A nanobody against ribosomal protein uS17

The binder covers a patch of strands and loops on uS17, a protein of the small ribosomal subunit, here from Desulfosudis oleivorans. The patch runs from a valine-rich strand surface, across loops bearing charged and amide side chains, to the C-terminal tail. The binder is a 121-residue nanobody, numbered sequentially along its chain rather than by an antibody scheme. All structures and outcomes here are computed predictions, and no binding has been measured.

Target: MKTRGLKRQFEGTVVSDKMDKTVIVAVERLVKHQEYKKYVRRTAKFAAHDEQNQCAVGDKVIITESRPLSRTKHWRVVNVVEKAV

Starting binder: EVQLVESGGGLVQAGGSLRLSCAASGRTSSILPMGWFRQAPGKERTFVARIRFRDDRTYYADSVKGRFTISRDNAKNTVYLQMNSLKPEDTAIYYCAAVADLGEYSFAFYWGQGTQVTVSS

Computed backbone of the complex, before any changes:
Amino acid sequence: MKTRGLKRQFEGTVVSDKMDKTVIVAVERLVKHQEYKKYVRRTAKFAAHDEQNQCAVGDKVIITESRPLSRTKHWRVVNVVEKAV
Amino acid sequence: EVQLVESGGGLVQAGGSLRLSCAASGRTSSILPMGWFRQAPGKERTFVARIRFRDDRTYYADSVKGRFTISRDNAKNTVYLQMNSLKPEDTAIYYCAAVADLGEYSFAFYWGQGTQVTVSS
């Protein structure tokens, strides 16, 4: 298959690991505020698949876009960059 | 609000074993994972092992896989690190660490004071 597009990747922090093979990852980014016309810090949260249950709350991880794994889970953990504990 | 106290360090010959303990007190019901880091003189603190409290899933640094085992006793709020086949390279101060849930996707880190492990050749 030669037709895959680039998949977005984000670095973020695991903020929930309450579900089997699923973590919630918080990603900070700067977005332009429509009303004030300047950048503000926003945190977006993504449900990401953790097939090996390797993540824990506090870990720094890289997540990538993936095909939908469920109705709400379109991301997966690529690796754990830094373990919090 | 969580306090961690390590014990069990000491001097041991290469090839020997030690068992470290980390007793948690305070708001222990909020702990999510606990684990161990180590720091050799002049080096950065590095990850050793952890256990996730939700399902007891463990994770180990490559340098200790097969030699170290992390476990816990939920009734005593204590985590253990069984260290077998010790090498001089394992010489370090071993720190217990925990992440505690503060709710609303917030969390805090806690560290112990450390316990010295010295492995002589």
């Amino acid at each position: 298959m030669k037709t895959r597009g680039l998949k977005r990747q984000f670095e973020g922090t695991v903020v929930s690991d309450k579900m089997d093979k699923t973590v919630i990852v918080a990603v900070e980014r700067l977005v332009k505020h429509q009303e004030y016309k300047k950048y503000v810090r926003r945190t977006a949260k993504f449900a990401a698949h953790d097939e090996q249950n390797q993540c824990a709350v506090g870990d720094k991880v890289i997540i990538t876009e993936s095909r939908p794994l469920s109705r709400t889970k379109h991301w997966r953990v690529v690796n754990v960059v830094e373990k919090a504990v | 609000e969580v306090q961690l106290v390590e014990s069990g360090g000491g001097l041991v010959q290469a090839g020997g074993s030690l068992r470290l303990s980390c007793a948690a007190s305070g708001r222990t019901s909020s702990i999510l994972p606990m684990g161990w880091f180590r720091q050799a003189p002049g080096k950065e603190r590095t990850f050793v092992a952890r256990i996730r409290f939700r399902d007891d899933r463990t994770y180990y640094a490559d340098s200790v896989k097969g030699r170290f085992t992390i476990s816990r006793d939920n009734a005593k709020n204590t985590v253990y690190l069984q260290m077998n086949s010790l090498k001089p390279e394992d010489t370090a101060i071993y720190y217990c660490a925990a992440v505690a849930d503060l709710g609303e996707y917030s969390f805090a880190f806690y560290w112990g004071q450390g316990t010295q492990v010295t492995v002589s050749s």

Each candidate is built from the working design, the best so far, and compared with it. All mutations are in the binder.

The first candidate is A97S, at the base of CDR3, where the alanine rests against the target's last residue, V85. If it is introduced, the predicted verdict is severe impairment. The model finds no reliable placement for the binder, perhaps because a hydroxyl is poorly tolerated in a close, nonpolar spot. A97 stays.

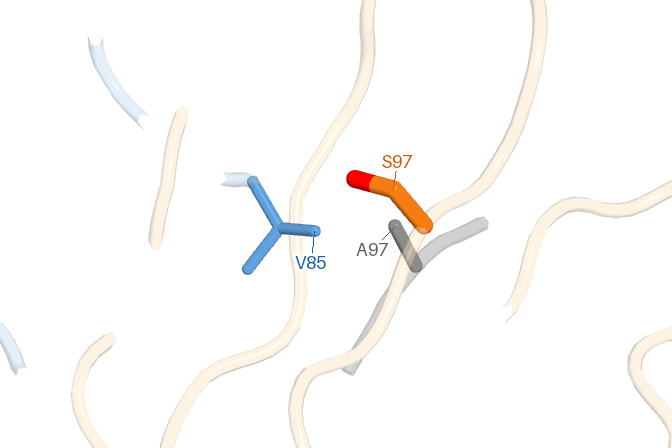
A97S beside target V85, with the old side chain in gray, the new one in orange and target residues in blue. Only one of the repeated predictions is pictured each time, with dashes for its possible hydrogen bonds; a bond that most other predictions lack is treated as absent in the text.

Next comes R50S/Y59L/A98S/F107L. In CDR2, R50 forms a salt bridge with target D59, hydrogen bonds to the backbone of Q54 and V85, and lies against A56 and V85, while Y59 meets Q54 and K83. In CDR3, A98 grazes V85 and F107 covers T13, V15, V57 and G58. The set renders the binder far less potent in the prediction, with no dependable bound structure, and is dropped. Losing the arginine's polar network is a plausible cause, but the mutations cannot be separated.

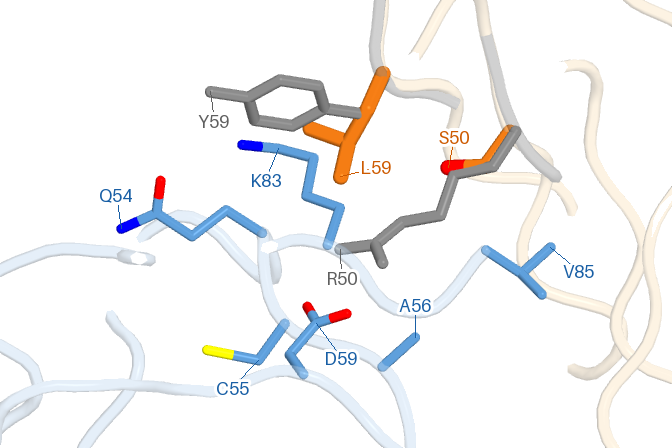
R50S and Y59L, overlaid on the earlier pose, with target Q54, A56, D59, K83 and V85.

V99K replaces a CDR3 valine that touches target V57 and V85. Set against the working design, this variant is a much weaker predicted binder and is discarded. Its position on the target becomes uncertain, probably because a charged amine is costly to bury between valines.

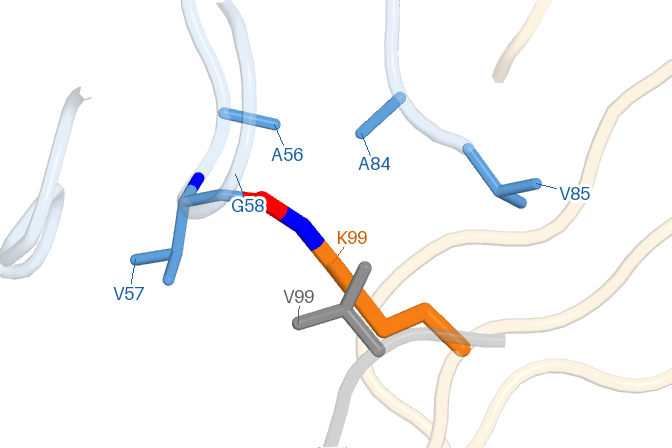
V99K among target A56, V57, G58, A84 and V85.

F107W enlarges the CDR3 ring lying over target T13, V15, V57 and G58. It likely makes the binder far looser, and the phenylalanine stays. No trustworthy pose emerges, so the contacts cannot say why; the indole may fit poorly in this particular sequence context.

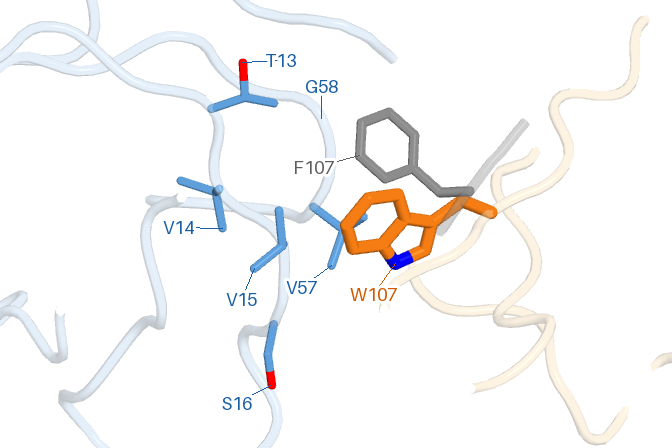
F107W over target T13, V15, V57 and G58.

F109W makes the same exchange further along CDR3, where the ring meets target G58 and A84. Here, predicted binding stays about level, so the working design stands. The tryptophan only brushes G58, suggesting that ring packing at this position contributes little.

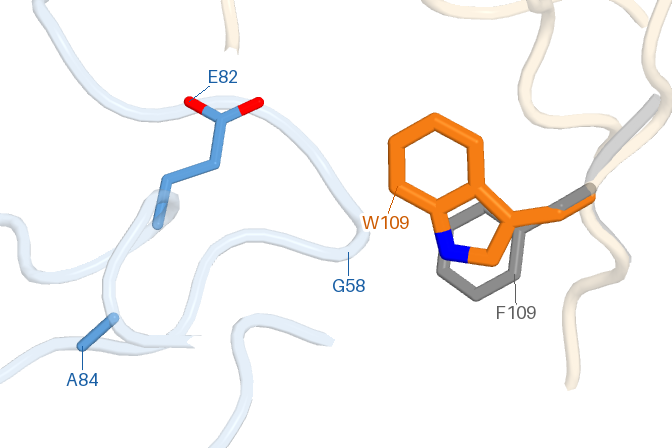
F109W near target G58, E82 and A84.

M34I alters a CDR1 methionine in marginal contact with target V85. The variant's modelled grip loosens sharply, leaving no credible pose, and M34 is retained. So faint a contact does not explain the loss. This side chain usually points into the nanobody core, where a branched replacement could disturb the support for the loops.

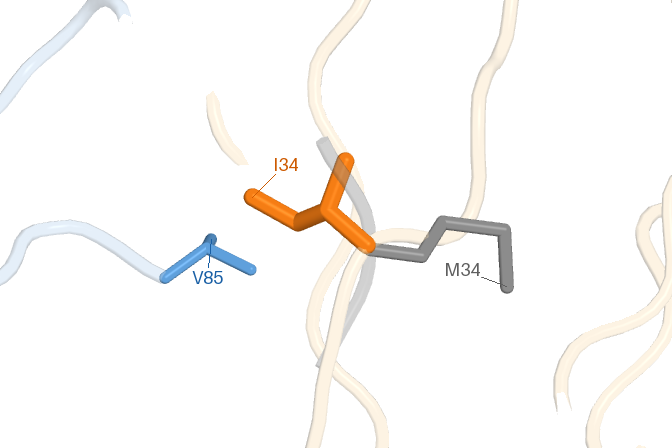
M34I, overlaid on the earlier pose, near target V85.

F109R puts a long, cationic side chain in place of the ring beside target G58 and A84. With this mutation, the predicted verdict is improvement, and the candidate becomes the working design. R109 still lies against A84 and now hydrogen bonds to its backbone, while binder R52 gains contact with A56. Arginine probably suits the tail because it offers backbone oxygen a donor that phenylalanine lacks.

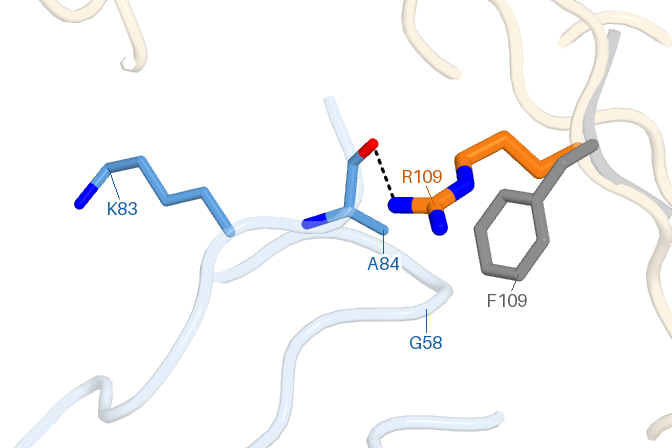
F109R with target G58, K83 and A84.

F107W is now tried alongside R109, with the phenylalanine touching target T13, V57 and G58. It renders the binder more potent in the model and is carried forward. W107 keeps those contacts and reaches A84, and R109 gains contact with V85. The earlier F107W candidate differs only at position 109, so that neighbor changes the outcome. Perhaps a flexible arginine leaves the indole room that a second ring denies it.

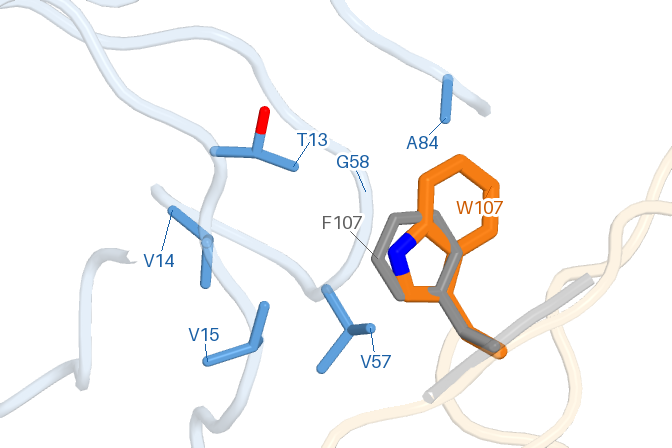
F107W with target T13, V15, V57, G58 and A84.

R52P changes a CDR2 arginine that forms a salt bridge with target D17, hydrogen bonds to N53 and the C55 backbone, and touches A56. The variant is a far weaker predicted binder than the working design, so R52 stays. Proline makes no lasting contact, and the binder also loses L32 against V57, P33 against V85 and the bond from R54 to the D17 backbone. Removing the donors while constraining the backbone probably unsettles the neighboring loops.

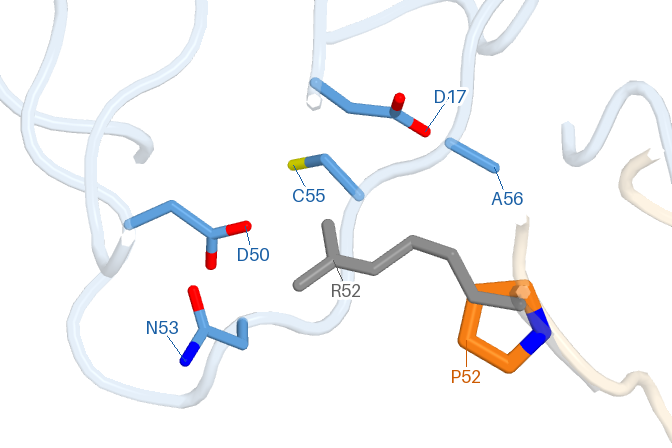
R52P facing target D17, N53, C55 and A56.

D55K reverses the charge of a CDR2 residue that just skims target N53. It likely makes the binder looser and is not kept. K55 touches N53 and bonds to the backbone of D17 and M19, and R52 adds backbone bonds to D17 and N53. However, R54 loses its bond to D17, R50 leaves A56 and R109 leaves V85. The lysine seems to compete with neighboring arginines, so its new bonds come at a price.

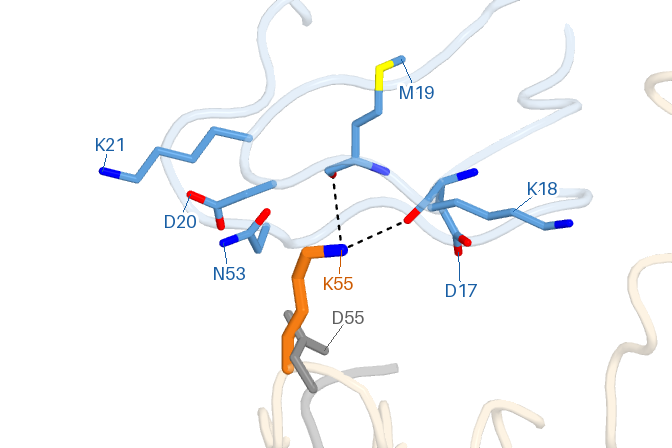
D55K beside target D17, K18, M19, D20 and N53.

L32P/R50K/Y105L/R109E spans all the CDRs. L32 touches target V57, R50 links Q54, D59 and V85, Y105 covers V15, S16 and K45, and R109 bonds to the A84 backbone. For this set, computed binding goes down steeply, and it is dropped. No pose is reliable enough to assign blame, though lysine cannot reproduce arginine's spread of hydrogen bonds and glutamate cannot donate one to A84.

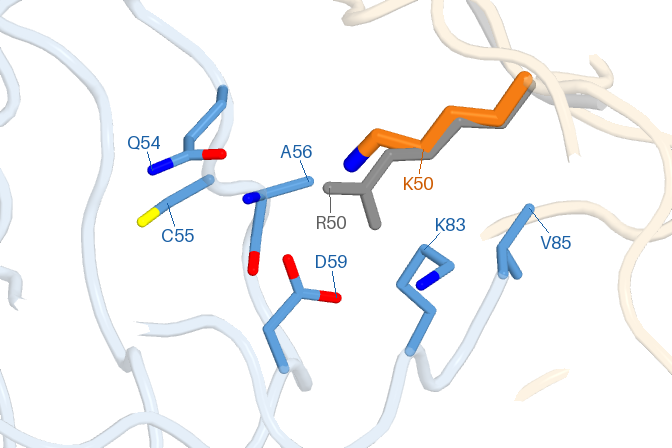
R50K, overlaid on the earlier pose, with target Q54, A56, D59, K83 and V85.

A97L places a larger nonpolar group where alanine meets target V85. The predicted grip loosens greatly, and the alanine remains. L97 still touches V85, but W107 loses A84 and R109 loses V85. The added bulk appears to push the tail away from its other partners.

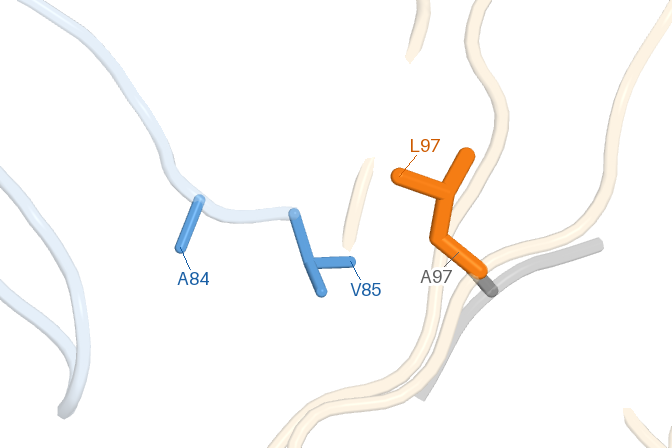
A97L against target A84 and V85.

A97G instead removes the methyl group that touches target V85. If it is introduced, the expected verdict is essentially no change, and the working design stands. Glycine makes only glancing contact with V85, and binder F37 and W107 lose A84. Leaving space for the tail apparently matters more here than the methyl contact does.

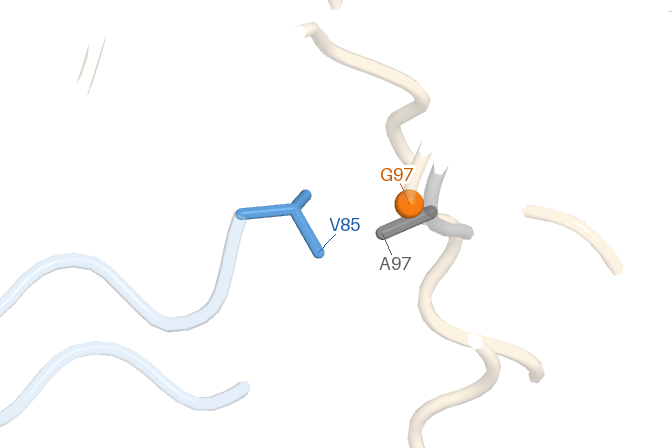
A97G near target V85.

In R54S/D55S/D101Q/Y105W, the original R54 bonds to the backbone of target D17 and M19 and lies along K18. D55 and D101 lightly touch N53 and K18 respectively, and Y105 covers V15, S16 and K45. The combination renders the binder much less potent by prediction and is set aside. S54 only grazes K18, S55 and Q101 hold no stable contact, and W105 trades S16 for A26. Binder R57 gains a salt bridge with D20 but loses its bond to Q52. The loss of R54's backbone bonds may matter, though no mutation is isolated.

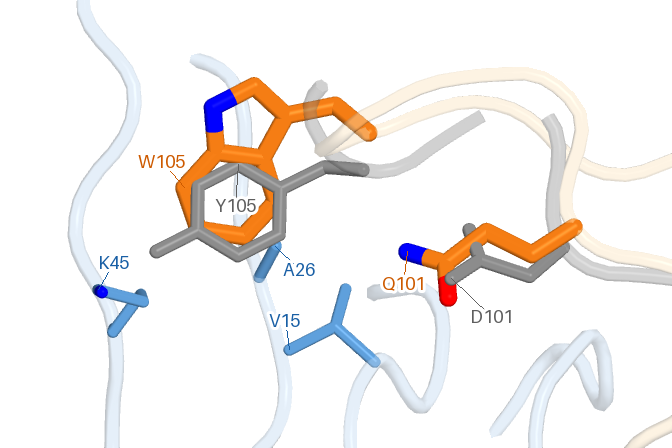
Y105W and D101Q, with the old binder overlaid on the new pose, near target V15, A26 and K45.

Y105G strips away the CDR3 ring that covers target V15, S16 and K45. Against the working design, this variant is a weaker predicted binder, so Y105 stays. Glycine retains only a trace of contact with V15. The cost probably reflects uncovered strand surface, and possibly a floppier loop.

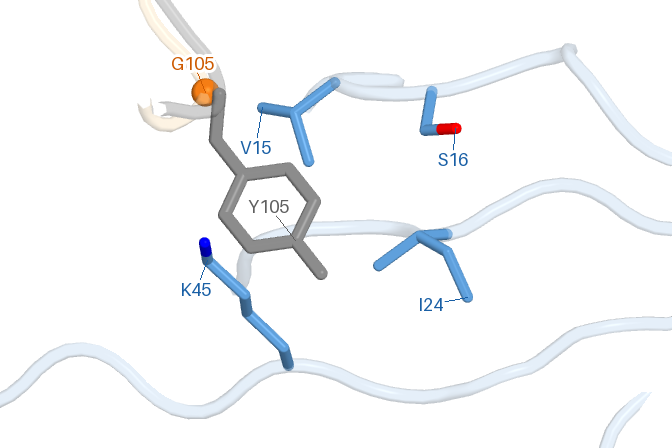
Y105G over target V15, S16, I24 and K45.

R52D/R57Y/A97V/Y105Q changes both CDR2 and CDR3. R52 engages target D17, N53, C55 and A56, R57 bonds to the Q52 backbone and touches N53, A97 meets V85, and Y105 covers V15, S16 and K45. The set likely makes the binder far looser, with no convincing placement, and is discarded. An aspartate facing D17 and extra bulk at 97 are both suspects, but neither can be singled out.

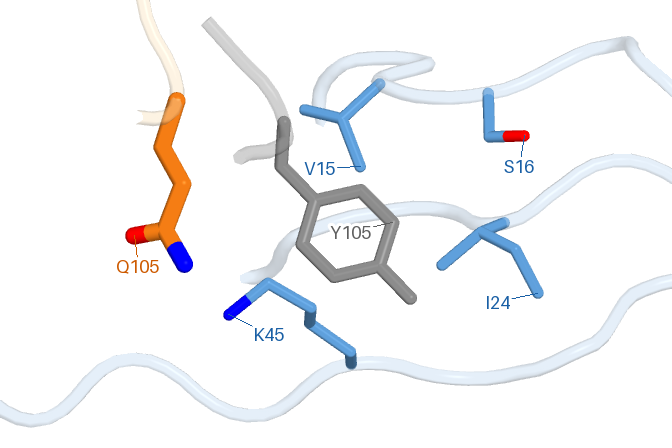
Y105Q, overlaid on the earlier pose, with target V15, S16, I24 and K45.

A97M offers a long, flexible side chain where alanine touches target V85. In this case, predicted binding drops heavily, and A97 is kept. M97 meets A84 instead, while binder P33 and F47 lose V85 and R50 loses its backbone bond to it. Methionine appears to displace the terminal valine, consistent with a site that has little room to spare.

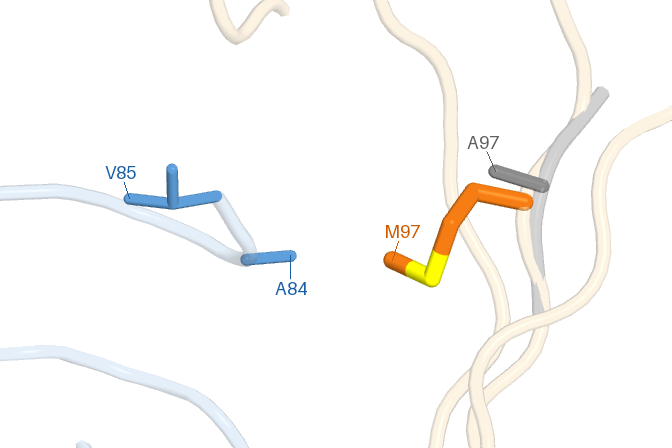
A97M with target A84 and V85.

P33N/Y59Q/S106V/A108K replaces a CDR1 proline touching target A56 and V85, a CDR2 tyrosine touching Q54 and K83, and CDR3 residues 106 and 108, which have no steady partners. The modelled grip tightens, and this candidate becomes the working design. N33 keeps V85, and Q59 touches Q54 and hydrogen bonds to its backbone. V106 and K108 remain off the target, while R50 loses contact with A56 and R109 with V85. The new amide bond may help, but the credit belongs to the set as a whole.

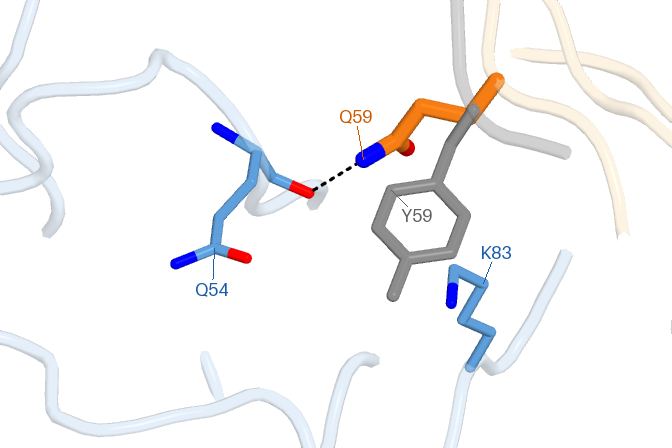
Y59Q beside target Q54 and K83.

R109D reverses the charge of the residue that touches target A84 and bonds to its backbone. With it, the predicted verdict is severe impairment, so R109 stays. D109 touches V85 and makes no bond to A84. Binder A97 and W111 pick up V85, but F47 and R50 lose their packing against it and F37 loses A84. Aspartate cannot serve as the donor and may repel the terminal carboxylate, shifting the tail.

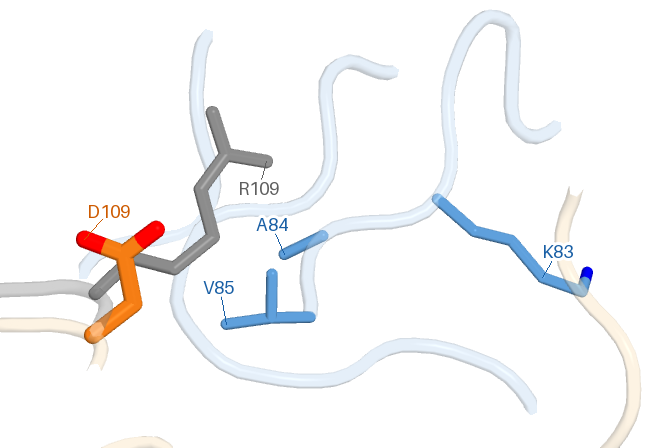
R109D with target K83, A84 and V85.

The best design overall carries P33N/Y59Q/S106V/F107W/A108K/F109R. It is predicted to bind far better than the starting nanobody, and its interface is modelled with confidence.

Final binder: EVQLVESGGGLVQAGGSLRLSCAASGRTSSILNMGWFRQAPGKERTFVARIRFRDDRTQYADSVKGRFTISRDNAKNTVYLQMNSLKPEDTAIYYCAAVADLGEYVWKRYWGQGTQVTVSS

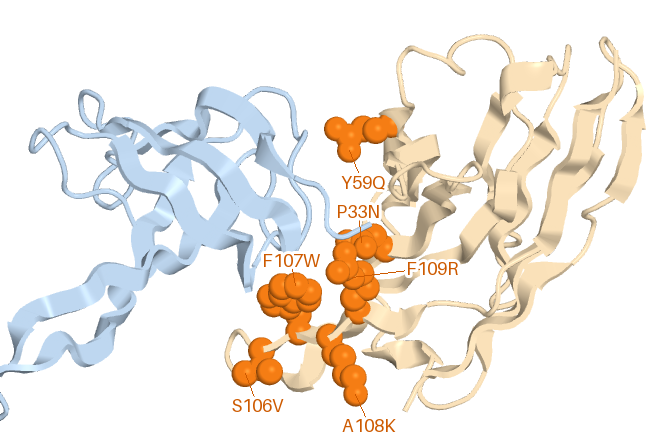
The whole final complex, with the target in pale blue, the binder in pale orange and side chains that differ from the start as orange spheres.

The predictions favor a binder that cradles the target's tail, K83 to V85, without crowding it. Framework F37 and F47, with V99, supply nonpolar walls. Position 97 does best small and without a polar group, as alanine or glycine. Position 109 favors arginine, which can donate a hydrogen bond to the A84 backbone.

Over the target's V15, K45, T13 and G58, the predictions favor broad aromatic cover: tyrosine at 105 and tryptophan at 107, the latter an improvement only once R109 is present. The polar loops favor long hydrogen-bond donors. R52 pairs with D17 and has the clearest support from a single mutation. R50 pairs with target D59, and R54, R57 and Q59 reach exposed backbone, although these positions change only in groups.

The changes to avoid, by these predictions, are bulk or a hydroxyl at 97, lysine at 99 or 55, aspartate at 109, proline at 52, glycine at 105 and isoleucine at 34. A new contact is best judged together with the neighboring contacts it displaces.